# Reading a nanobody interface, one design at a time

## The target and its site

The target is an antitoxin Xre/MbcA/ParS-like toxin-binding domain-containing protein from the bacterium Oceanithermus, and the sequence here may be one domain of it. The binder is a nanobody, a single antibody domain that grips mainly through three loops.

Target sequence: MLTPVKELRSKRGRYDTRRIADYLGIPLKQVAEATRVSRQLLYQHPDAPKAQARAAAIERIIADLQTLYGSPEAVRAWMKTPAPVFGDQTAWEMIRLEPQGLEAVEAYVENLKEGNP

Starting nanobody: QVQLVESGGGLVQAGGSLRLSCAASGSIFRIKVMGWYRQAPGKQREVVATSNGRDAALYADSVKGRFTISRDNDKNTVDLQMNNLKPEDTADYYCRAYGRDRSGTYTAYWGQGTQVTVSS

Backbone model:
């Protein structure tokens, strides 16, 4: 099984938002929301430079969850399951819709990796 | 060197129940995630249920409402209660734990598996 990092990259080595959408099983519209760029830009340029910073952070979250859970299906379930820590939103909703949601999810996943069980 | 020991598999009629248990060796420390995975003949291994000990457990859609994972962090055990079993649940069931060795290196540990066969 290839790591999520390689699976999510374009041939130029930049993050490919279409591959992120495919990995998570979600519409490209939602990746555009998560990366703070227009849907039209991503249709034309899935590895657009403007999306790269947030795409990289999303990929780090995915890679960490894959290491923790050992299954792409478990990663998708985690991203899409409402959680009390996120006010009954999903992590994916936090990333897409909340102004500081990406940072909140990053911090939570880092605590899962580094903190006590 | 067996790091995870599964038990509880066997033959059961459809509609029946089984409880799988897994105990992690004391040589695995700070276990972050424990879970159950299964592999049917000719199929890829798939997740069944996982627990990180902090959040709600995660379940495969095919087992929701029928299977319950429970975890004892003091004993480093994870159990899977399987109710209303169906022939499609027939598989080898594997325990997985993500934790660290004495050197502090985190890695995934897998059990050897326990066979569950559900007859119609």
């Amino acid at each position: 099984m290839l790591t999520p990092v390689k699976e999510l990259r374009s041939k130029r080595g930049r993050y490919d938002t279409r591959r992120i959408a495919d990995y998570l099983g979600i519409p490209l519209k939602q990746v555009a929301e998560a990366t703070r760029v227009s849907r039209q830009l991503l249709y034309q340029h899935p590895d657009a430079p403007k999306a790269q910073a947030r795409a990289a952070a999303i990929e780090r979250i995915i890679a960490d969850l894959q290491t923790l859970y050992g299954s792409p299906e478990a990663v998708r379930a985690w991203m899409k399951t409402p959680a009390p820590v996120f006010g009954d939103q999903t992590a994916w909703e936090m990333i897409r819709l909340e102004p500081q949601g990406l940072e909140a999810v990053e911090a939570y996943v880092e605590n899962l990796k580094e903190g006590n069980p | 060197q067996v790091q995870l020991v599964e038990s509880g598999g066997g033959l059961v009629q459809a509609g029946g129940s089984l409880r799988l248990s897994c105990a992690a060796s004391g040589s695995i420390f700070r276990i972050k995630v424990m879970g159950w995975y299964r592999q049917a003949p000719g199929k890829q291994r798939e997740v069944v249920a996982t627990s990180n000990g902090r959040d709600a457990a995660l379940y495969a859609d095919s087992v929701k409402g029928r299977f319950t994972i429970s975890r004892d962090n003091d004993k480093n055990t994870v159990d899977l209660q399987m109710n209303n079993l169906k022939p499609e649940d027939t598989a080898d069931y594997y325990c997985r734990a993500y934790g660290r060795d004495r050197s502090g290196t985190y890695t995934a540990y897998w059990g050897q598996g326990t066979q569950v066969t559900v007859s119609s």

Both chains are numbered sequentially, so the nanobody numbers may differ from standard antibody schemes. Every structure here is predicted, and every change in binding is a computational model's judgement of a predicted interface, not a measurement.

The site combines two stretches of the target. One runs from Thr67 to Ala83 and includes Leu68, Tyr69, Ala77 and Trp78. The other is the C-terminal end, from Tyr108 through Leu112 to Pro117. The surface is largely greasy and aromatic, with exposed backbone and a few charges.

In the starting model, the nanobody's third loop lies against the first stretch. Its Arg96 side chain hydrogen-bonds to the backbone of Thr67, Leu68 and Tyr69, and its Tyr98 covers Thr67 and Leu68. In the first loop, Val33 sits on Leu68 and Tyr69, while Lys32 reaches the backbone of Gly115. The second loop spans both stretches: Leu58 meets Tyr69, Trp78 and Thr81, Asp55 bonds to Tyr108, and Arg54 bonds to Asn111. This nanobody is the first reference.

## The middle of the second loop

What happens when the second loop takes two mutations, asparagine 52 to aspartate and alanine 56 to phenylalanine?

Prediction: the pair is advantageous, and this design becomes the reference. Asn52 bonds to the target's Tyr69; Asp52 bonds to Tyr108 instead and touches Leu112. Ala56 has no steady contact, whereas Phe56 covers Trp78, Thr81, Ala83 and Tyr108. The added aromatic surface probably helps, though the two mutations are not separated.

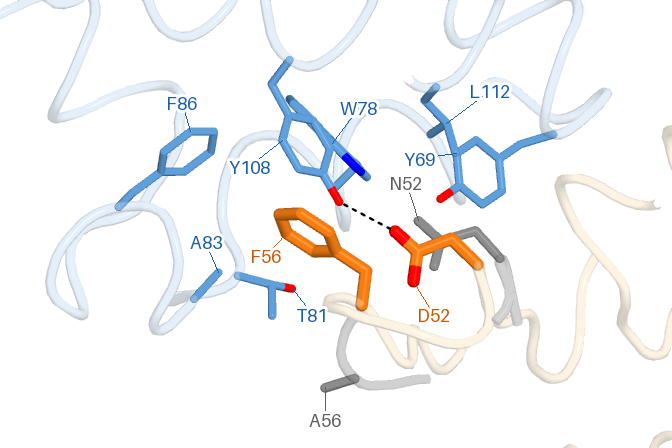
Asparagine 52 to aspartate and alanine 56 to phenylalanine near target residues Tyr69, Trp78, Tyr108 and Leu112, with the old side chains gray, the new ones orange and the target's residues blue. Only one of the repeated predictions is pictured each time, with dashes for its possible hydrogen bonds; the description keeps to bonds found in a majority of the models.

How does the reference respond to phenylalanine 56 to serine and leucine 58 to methionine in the second loop, with tyrosine 106 to glutamate in the third?

Prediction: the combination is damaging, so the reference stays. Ser56 bonds to Trp78 and still meets Tyr108, but contact with Thr81 and Ala83 is gone. Met58 keeps Ala77 and Thr81 while losing Tyr69 and Trp78. Residue 106 only grazes Lys113 either way. Serine is probably too small and polar to replace the phenylalanine ring here.

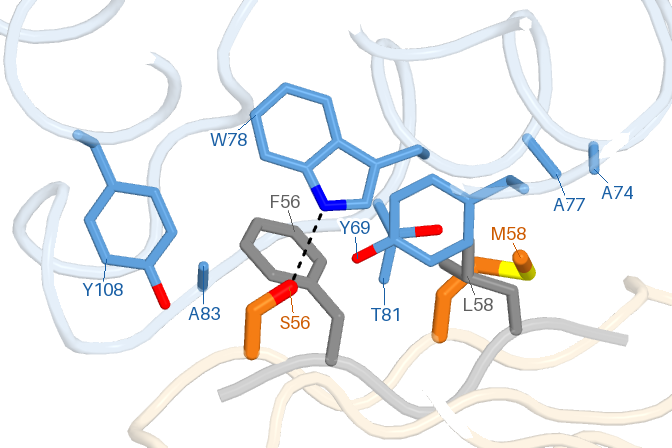
Phenylalanine 56 to serine and leucine 58 to methionine near target residues Tyr69, Ala77, Trp78 and Tyr108.

## The third loop and the tip of the second

Can the reference take glycine 53 to methionine at the tip of the second loop together with tyrosine 98 to lysine in the third?

Prediction: this design is damaging, and the reference is unchanged. Gly53 has no steady contact, and Met53 adds only a slight touch on Pro117. Lys98 still covers Thr67 and Leu68, as Tyr98 does, and gains a bond to the backbone of Thr67. Arg96, however, loses its own bond there. The loss of an aromatic ring at 98 may matter, but the contacts alone do not settle it.

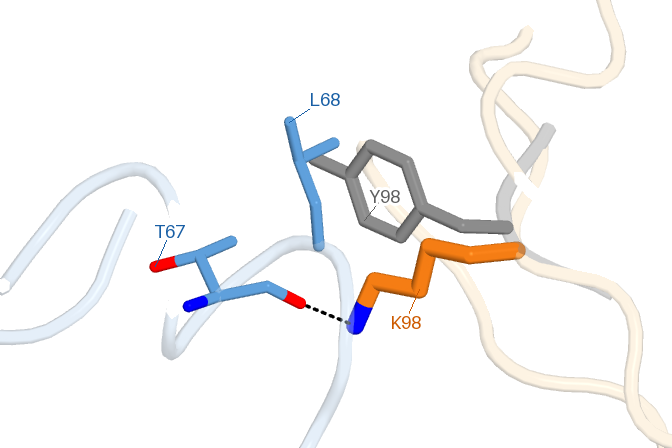
Tyrosine 98 to lysine beside target residues Thr67 and Leu68.

What if two third-loop residues change at once, arginine 96 to tyrosine and tyrosine 98 to aspartate?

Prediction: the result is severely damaging, and the reference holds. Arg96 reaches the backbone of three residues, Thr67, Leu68 and Tyr69. Tyr96 bonds to the backbone of Leu68 and Gly70 instead. Asp98 keeps Leu68 but gives up Thr67. A likely reason is that a small, charged aspartate is a poor stand-in for tyrosine against leucine, although the change at 96 could weigh as much.

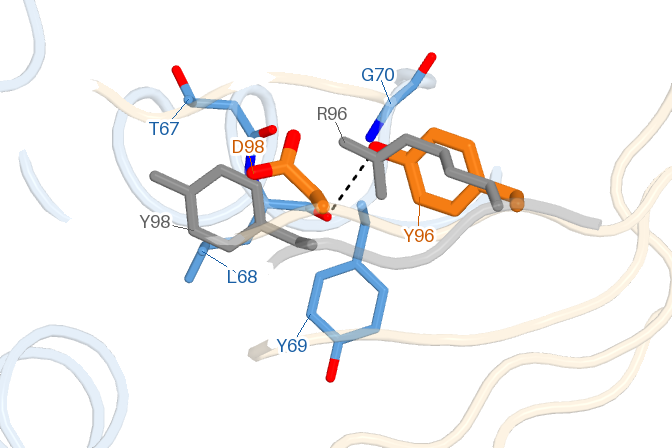
Arginine 96 to tyrosine and tyrosine 98 to aspartate near target residues Thr67, Leu68, Tyr69 and Gly70.

Next come arginine 54 to phenylalanine in the second loop and tyrosine 98 to lysine in the third. Does the reference accept them together?

Prediction: no, the pair is strongly damaging and is not carried forward. Arg54 bonds to Asn111; Phe54 drops that bond and covers Leu112, Asn116 and Pro117. Lys98 again keeps Thr67 and Leu68. Elsewhere, Lys32 lets go of Leu112 and Val33 of Leu68, so the first loop's greasy contacts may be part of the cost.

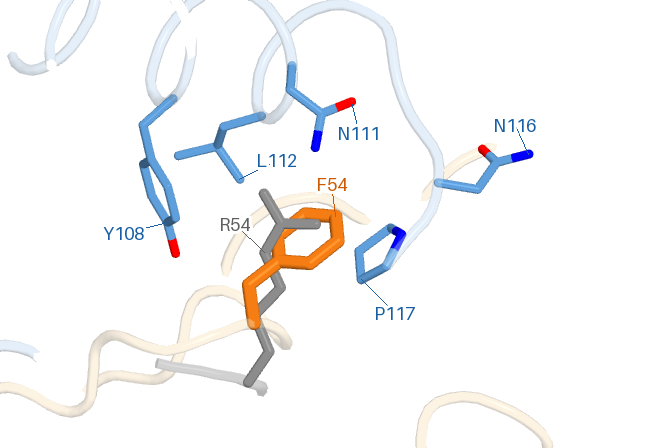
Arginine 54 to phenylalanine near target residues Tyr108, Asn111, Leu112, Asn116 and Pro117.

How much depends on two arginines, if arginine 54 and arginine 96 both mutate to leucine?

Prediction: a great deal, since the design is severely damaging and the reference remains. Leu54 loses the bond to Asn111 and only brushes Tyr108 and Leu112. Leu96 loses every backbone bond that Arg96 makes and lightly touches Leu68 and Tyr69. Asp55 also releases Tyr108. Leucine cannot form side-chain hydrogen bonds, which plausibly explains much of the loss, shared between the two positions in unknown proportion.

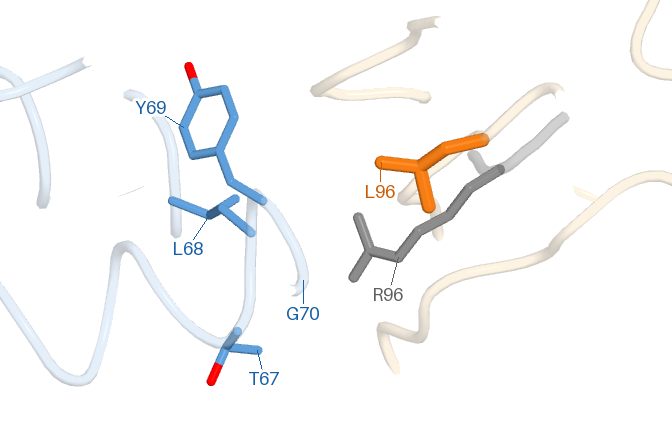
Arginine 96 to leucine beside target residues Thr67, Leu68, Tyr69 and Gly70.

## The first loop and the acids of the second

What follows from valine 33 to aspartate in the first loop and aspartate 52 to alanine in the second?

Prediction: the two are severely damaging together, and the reference stays. Val33 rests on Leu68 and Tyr69, but Asp33 holds neither steadily. Ala52 loses both the bond to Tyr108 and the contact with Leu112, leaving a faint touch on Trp78. The nanobody also shifts its placement in the model. A charged group facing a greasy patch is a plausible cause, but alanine 52 may contribute too.

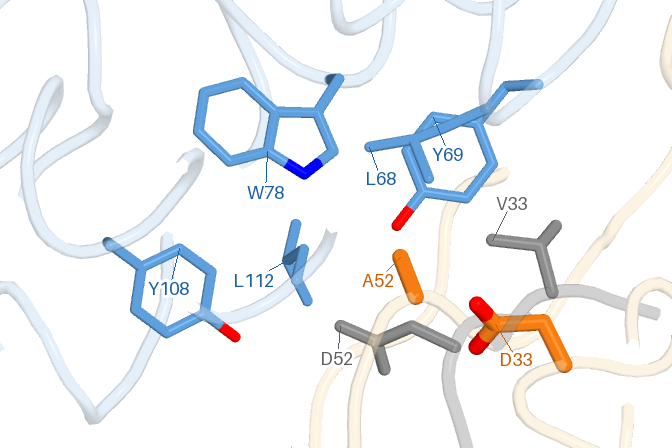
Valine 33 to aspartate and aspartate 52 to alanine near target residues Leu68, Tyr69, Tyr108 and Leu112.

Would a longer acid serve as well, with aspartate 55 to glutamate in the second loop and tyrosine 98 to valine in the third?

Prediction: the design is damaging, so the reference does not move. Asp55 bonds to Tyr108 and also meets Val85; Glu55 keeps the same charge but makes only slight contacts. Val98 holds Leu68 and loses Thr67. Valine is smaller than tyrosine and has no ring, which may account for part of the loss.

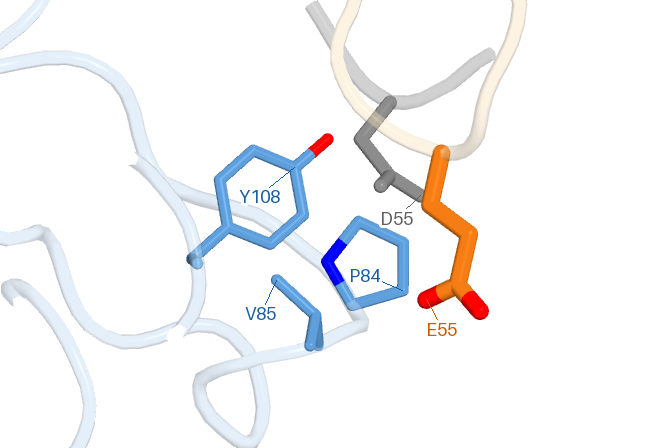
Aspartate 55 to glutamate near target residues Pro84, Val85 and Tyr108.

## The greasy patch around Trp78

Is the exact shape of residue 58 important? This design carries leucine 58 to isoleucine, plus threonine 105 to isoleucine and threonine 107 to aspartate in the third loop.

Prediction: the three are tolerated, with binding about level with the reference, which is kept. Ile58 still covers Ala77, Trp78 and Thr81, though it loses Tyr69. Residues 105 and 107 have no steady contact before or after. Isoleucine matches leucine in size and greasiness, a likely reason for the small effect.

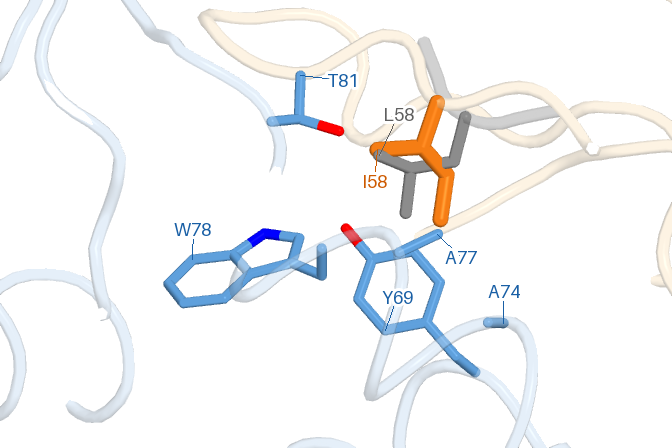
Leucine 58 to isoleucine near target residues Tyr69, Ala77, Trp78 and Thr81.

What do two close substitutions do, lysine 32 to arginine in the first loop and phenylalanine 56 to tyrosine in the second?

Prediction: little changes, as the pair is tolerated without a clear gain, and the reference stands. Arg32 keeps a bond to the backbone of Leu112, adds one to Gly115 and rests on Leu68. Tyr56 covers the same four residues as Phe56: Trp78, Thr81, Ala83 and Tyr108. Keeping the positive charge at 32 and the ring at 56 probably explains the near-even result.

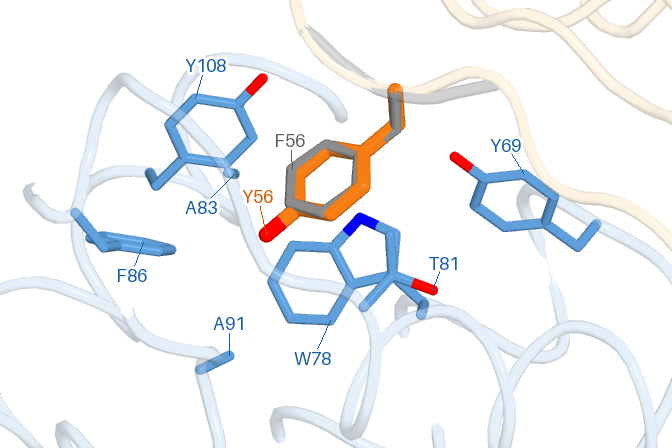
Phenylalanine 56 to tyrosine near target residues Trp78, Thr81, Ala83 and Tyr108.

Can a larger ring do more? The second loop now takes threonine 50 to valine, arginine 54 to glycine and phenylalanine 56 to tryptophan.

Prediction: the trio is damaging, and the reference is retained. Val50 still meets Tyr69. Gly54 loses the bond to Asn111. Trp56 keeps Trp78, Thr81 and Ala83, adds Pro84 and a bond to the backbone of Pro82, but leaves Tyr108, and Asp55 loses its bond there as well. Tryptophan's extra bulk may disturb the Tyr108 side, though glycine 54 is an equally possible culprit.

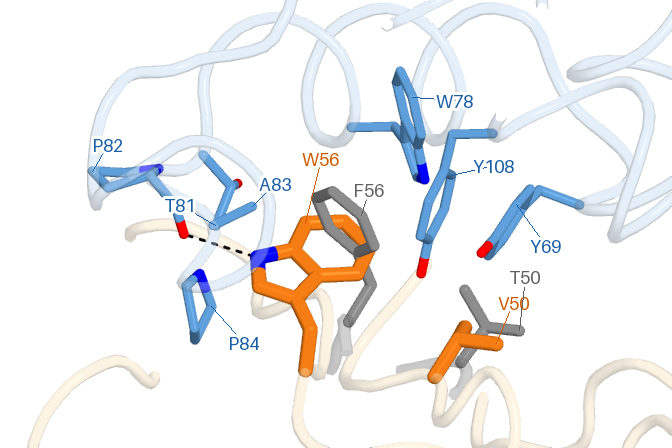
Threonine 50 to valine and phenylalanine 56 to tryptophan near target residues Tyr69, Trp78, Ala83, Pro84 and Tyr108.

How does the interface fare with valine 33 to leucine, leucine 58 to valine and arginine 96 to tyrosine, one mutation in each loop?

Prediction: the design is severely damaging, leaving the reference in place. Leu33 holds the same Leu68 and Tyr69 as Val33. Val58 keeps Ala77 and Trp78 but loses Tyr69 and Thr81. Tyr96 keeps only one of Arg96's three backbone bonds, the one to Leu68. That thinner bonding may drive much of the loss, but the design does not isolate it.

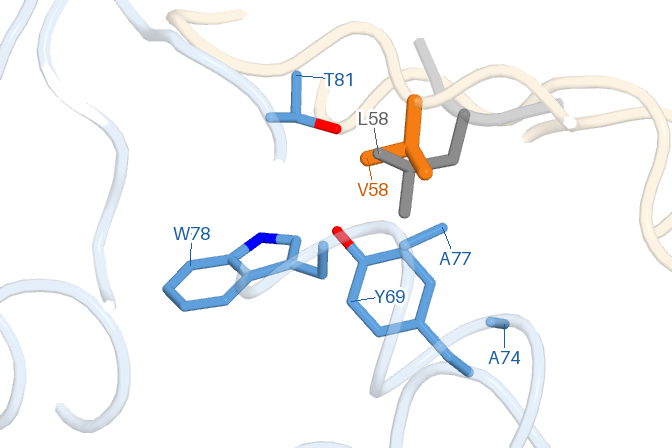
Leucine 58 to valine near target residues Tyr69, Ala77, Trp78 and Thr81.

## Where the three loops converge

What becomes of the complex with aspartate 52 to glycine, aspartate 55 to tyrosine and arginine 96 to proline?

Prediction: the set is severely damaging, and the reference stays. The model does not settle on a trustworthy placement for this nanobody, so its new contacts cannot be read. In the reference, Asp52 and Asp55 both bond to Tyr108, and Arg96 bonds to the backbone from Thr67 to Tyr69. None of the three replacements has a charged side chain, which may matter, but no single one can be blamed.

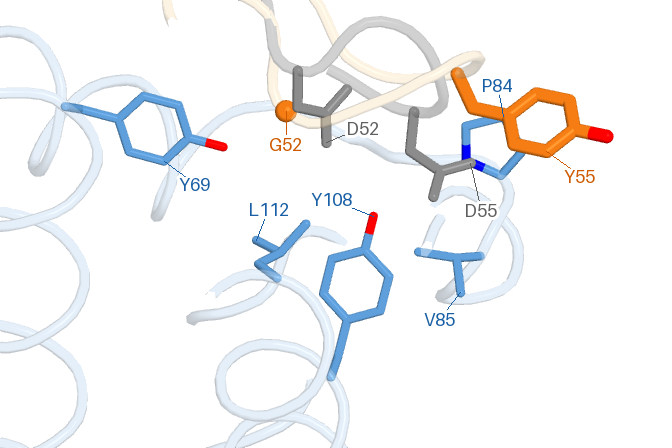
Aspartate 52 to glycine and aspartate 55 to tyrosine near target residues Tyr69, Val85, Tyr108 and Leu112.

And if the second-loop tip becomes greasy, through glycine 53 to methionine and arginine 54 to phenylalanine, with tyrosine 106 to aspartate in the third loop?

Prediction: the combination is advantageous, and this design becomes the new reference. Met53 now covers Leu112 and Gly115. Phe54 trades Arg54's bond to Asn111 for broad contact with Tyr108, Asn111, Leu112, Asn116 and Pro117. Asp106 only grazes Lys113, as Tyr106 does. Greasy side chains meeting a largely greasy surface are the likely source of the gain, although the three mutations arrive together.

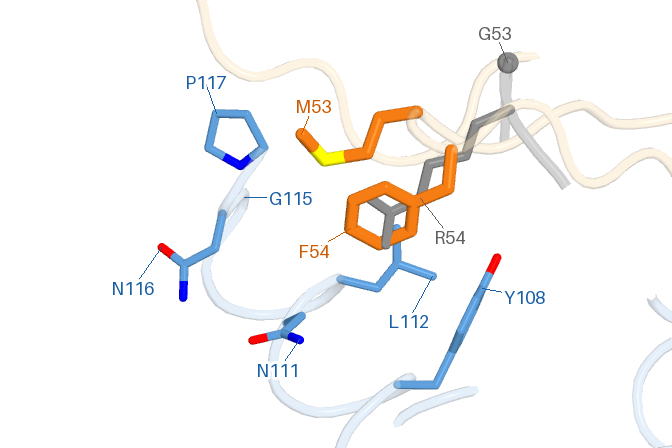
Glycine 53 to methionine and arginine 54 to phenylalanine near target residues Tyr108, Leu112, Gly115, Asn116 and Pro117.

Does the new reference accept tyrosine 59 to isoleucine in the second loop, with arginine 96 to glutamate and aspartate 106 to serine in the third?

Prediction: the trio is damaging and is left behind. Glu96 makes no steady contact, so all of Arg96's backbone bonds vanish. Residue 59 is marginal before and after, and Ser106 loses a contact that was already slight. Leu58 also leaves Tyr69. Reversing the charge at 96 is the most plausible cause, as the other two positions touch so little.

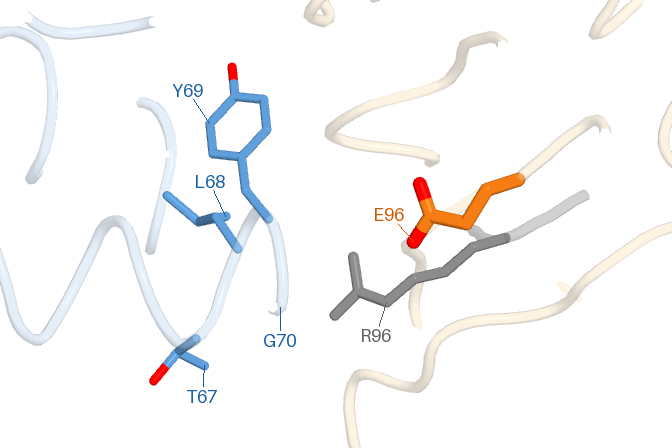
Arginine 96 to glutamate near target residues Thr67, Leu68, Tyr69 and Gly70.

Is a charge needed at the edge of the first loop? This design has arginine 30 to valine, along with alanine 108 to proline in the third loop.

Prediction: both are tolerated together, with no clear change from the reference, which is kept. Arg30 bonds to the backbone of Gly115, while Val30 scarcely reaches it. Residue 108 has no steady contact in either form. Arg100 gains a bond to the backbone of Glu114, which may offset the lost one.

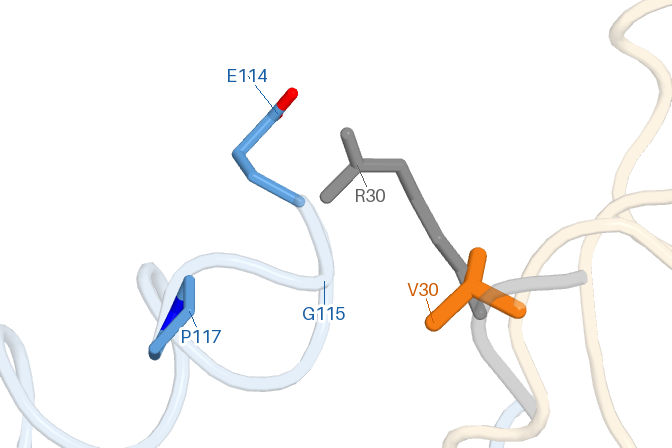
Arginine 30 to valine near target residues Glu114, Gly115 and Pro117.

The overall best is therefore the design that adds Met53, Phe54 and Asp106 to the earlier Asp52 and Phe56. It is predicted to bind better than the starting nanobody, and its modelled interface is confident.

Final nanobody: QVQLVESGGGLVQAGGSLRLSCAASGSIFRIKVMGWYRQAPGKQREVVATSDMFDFALYADSVKGRFTISRDNDKNTVDLQMNNLKPEDTADYYCRAYGRDRSGTDTAYWGQGTQVTVSS

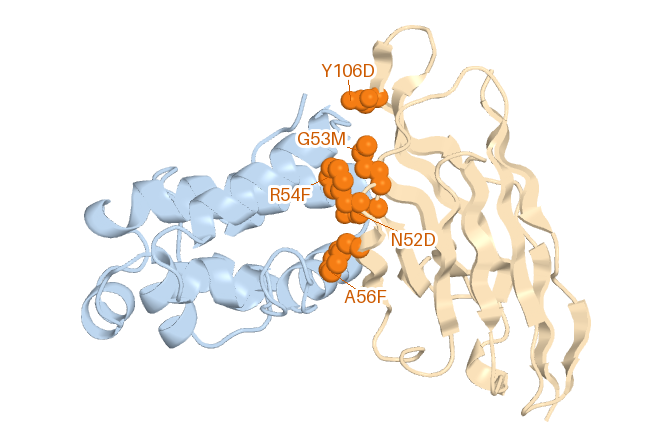
The whole final complex, with the target pale blue, the nanobody pale orange and the side chains that differ from the start shown as orange spheres.

## What this target wants from a binder

The predictions favor an arginine at 96, whose side chain can bond to the backbone of Thr67, Leu68 and Tyr69. Tyrosine, leucine, proline and glutamate all appear there only in damaging designs, always with other mutations. Next to it, tyrosine 98 is worth keeping: lysine, aspartate and valine each lose the ring, and every design carrying one is predicted to be worse.

Around Trp78, position 56 favors a mid-sized aromatic. Phenylalanine and tyrosine look interchangeable, while serine and tryptophan occur in damaging designs. Position 58 suits a greasy side chain such as leucine or isoleucine; the cases against methionine and valine are clouded by their companions.

Facing the C-terminal stretch, methionine 53 and phenylalanine 54 look useful together. Each also appears in a damaging design, but there with lysine 98, so tyrosine 98 may be a condition for their benefit. Aspartate 52 is favored for its bond to Tyr108, and losing it coincides with large predicted losses. Aspartate 55 is less certain, because its replacements never come alone.

In the first loop, a positive charge at 32 and a greasy residue at 33 fit the contacts, and aspartate at 33 is best avoided. Arginine 30 appears dispensable. Positions 105, 107 and 108 make no steady contact and seem free to vary, at least with the changes tried.

One caution applies throughout: a contact count can mislead. Lysine 98 keeps its neighbors and even adds a bond, yet both designs that carry it are predicted to be worse.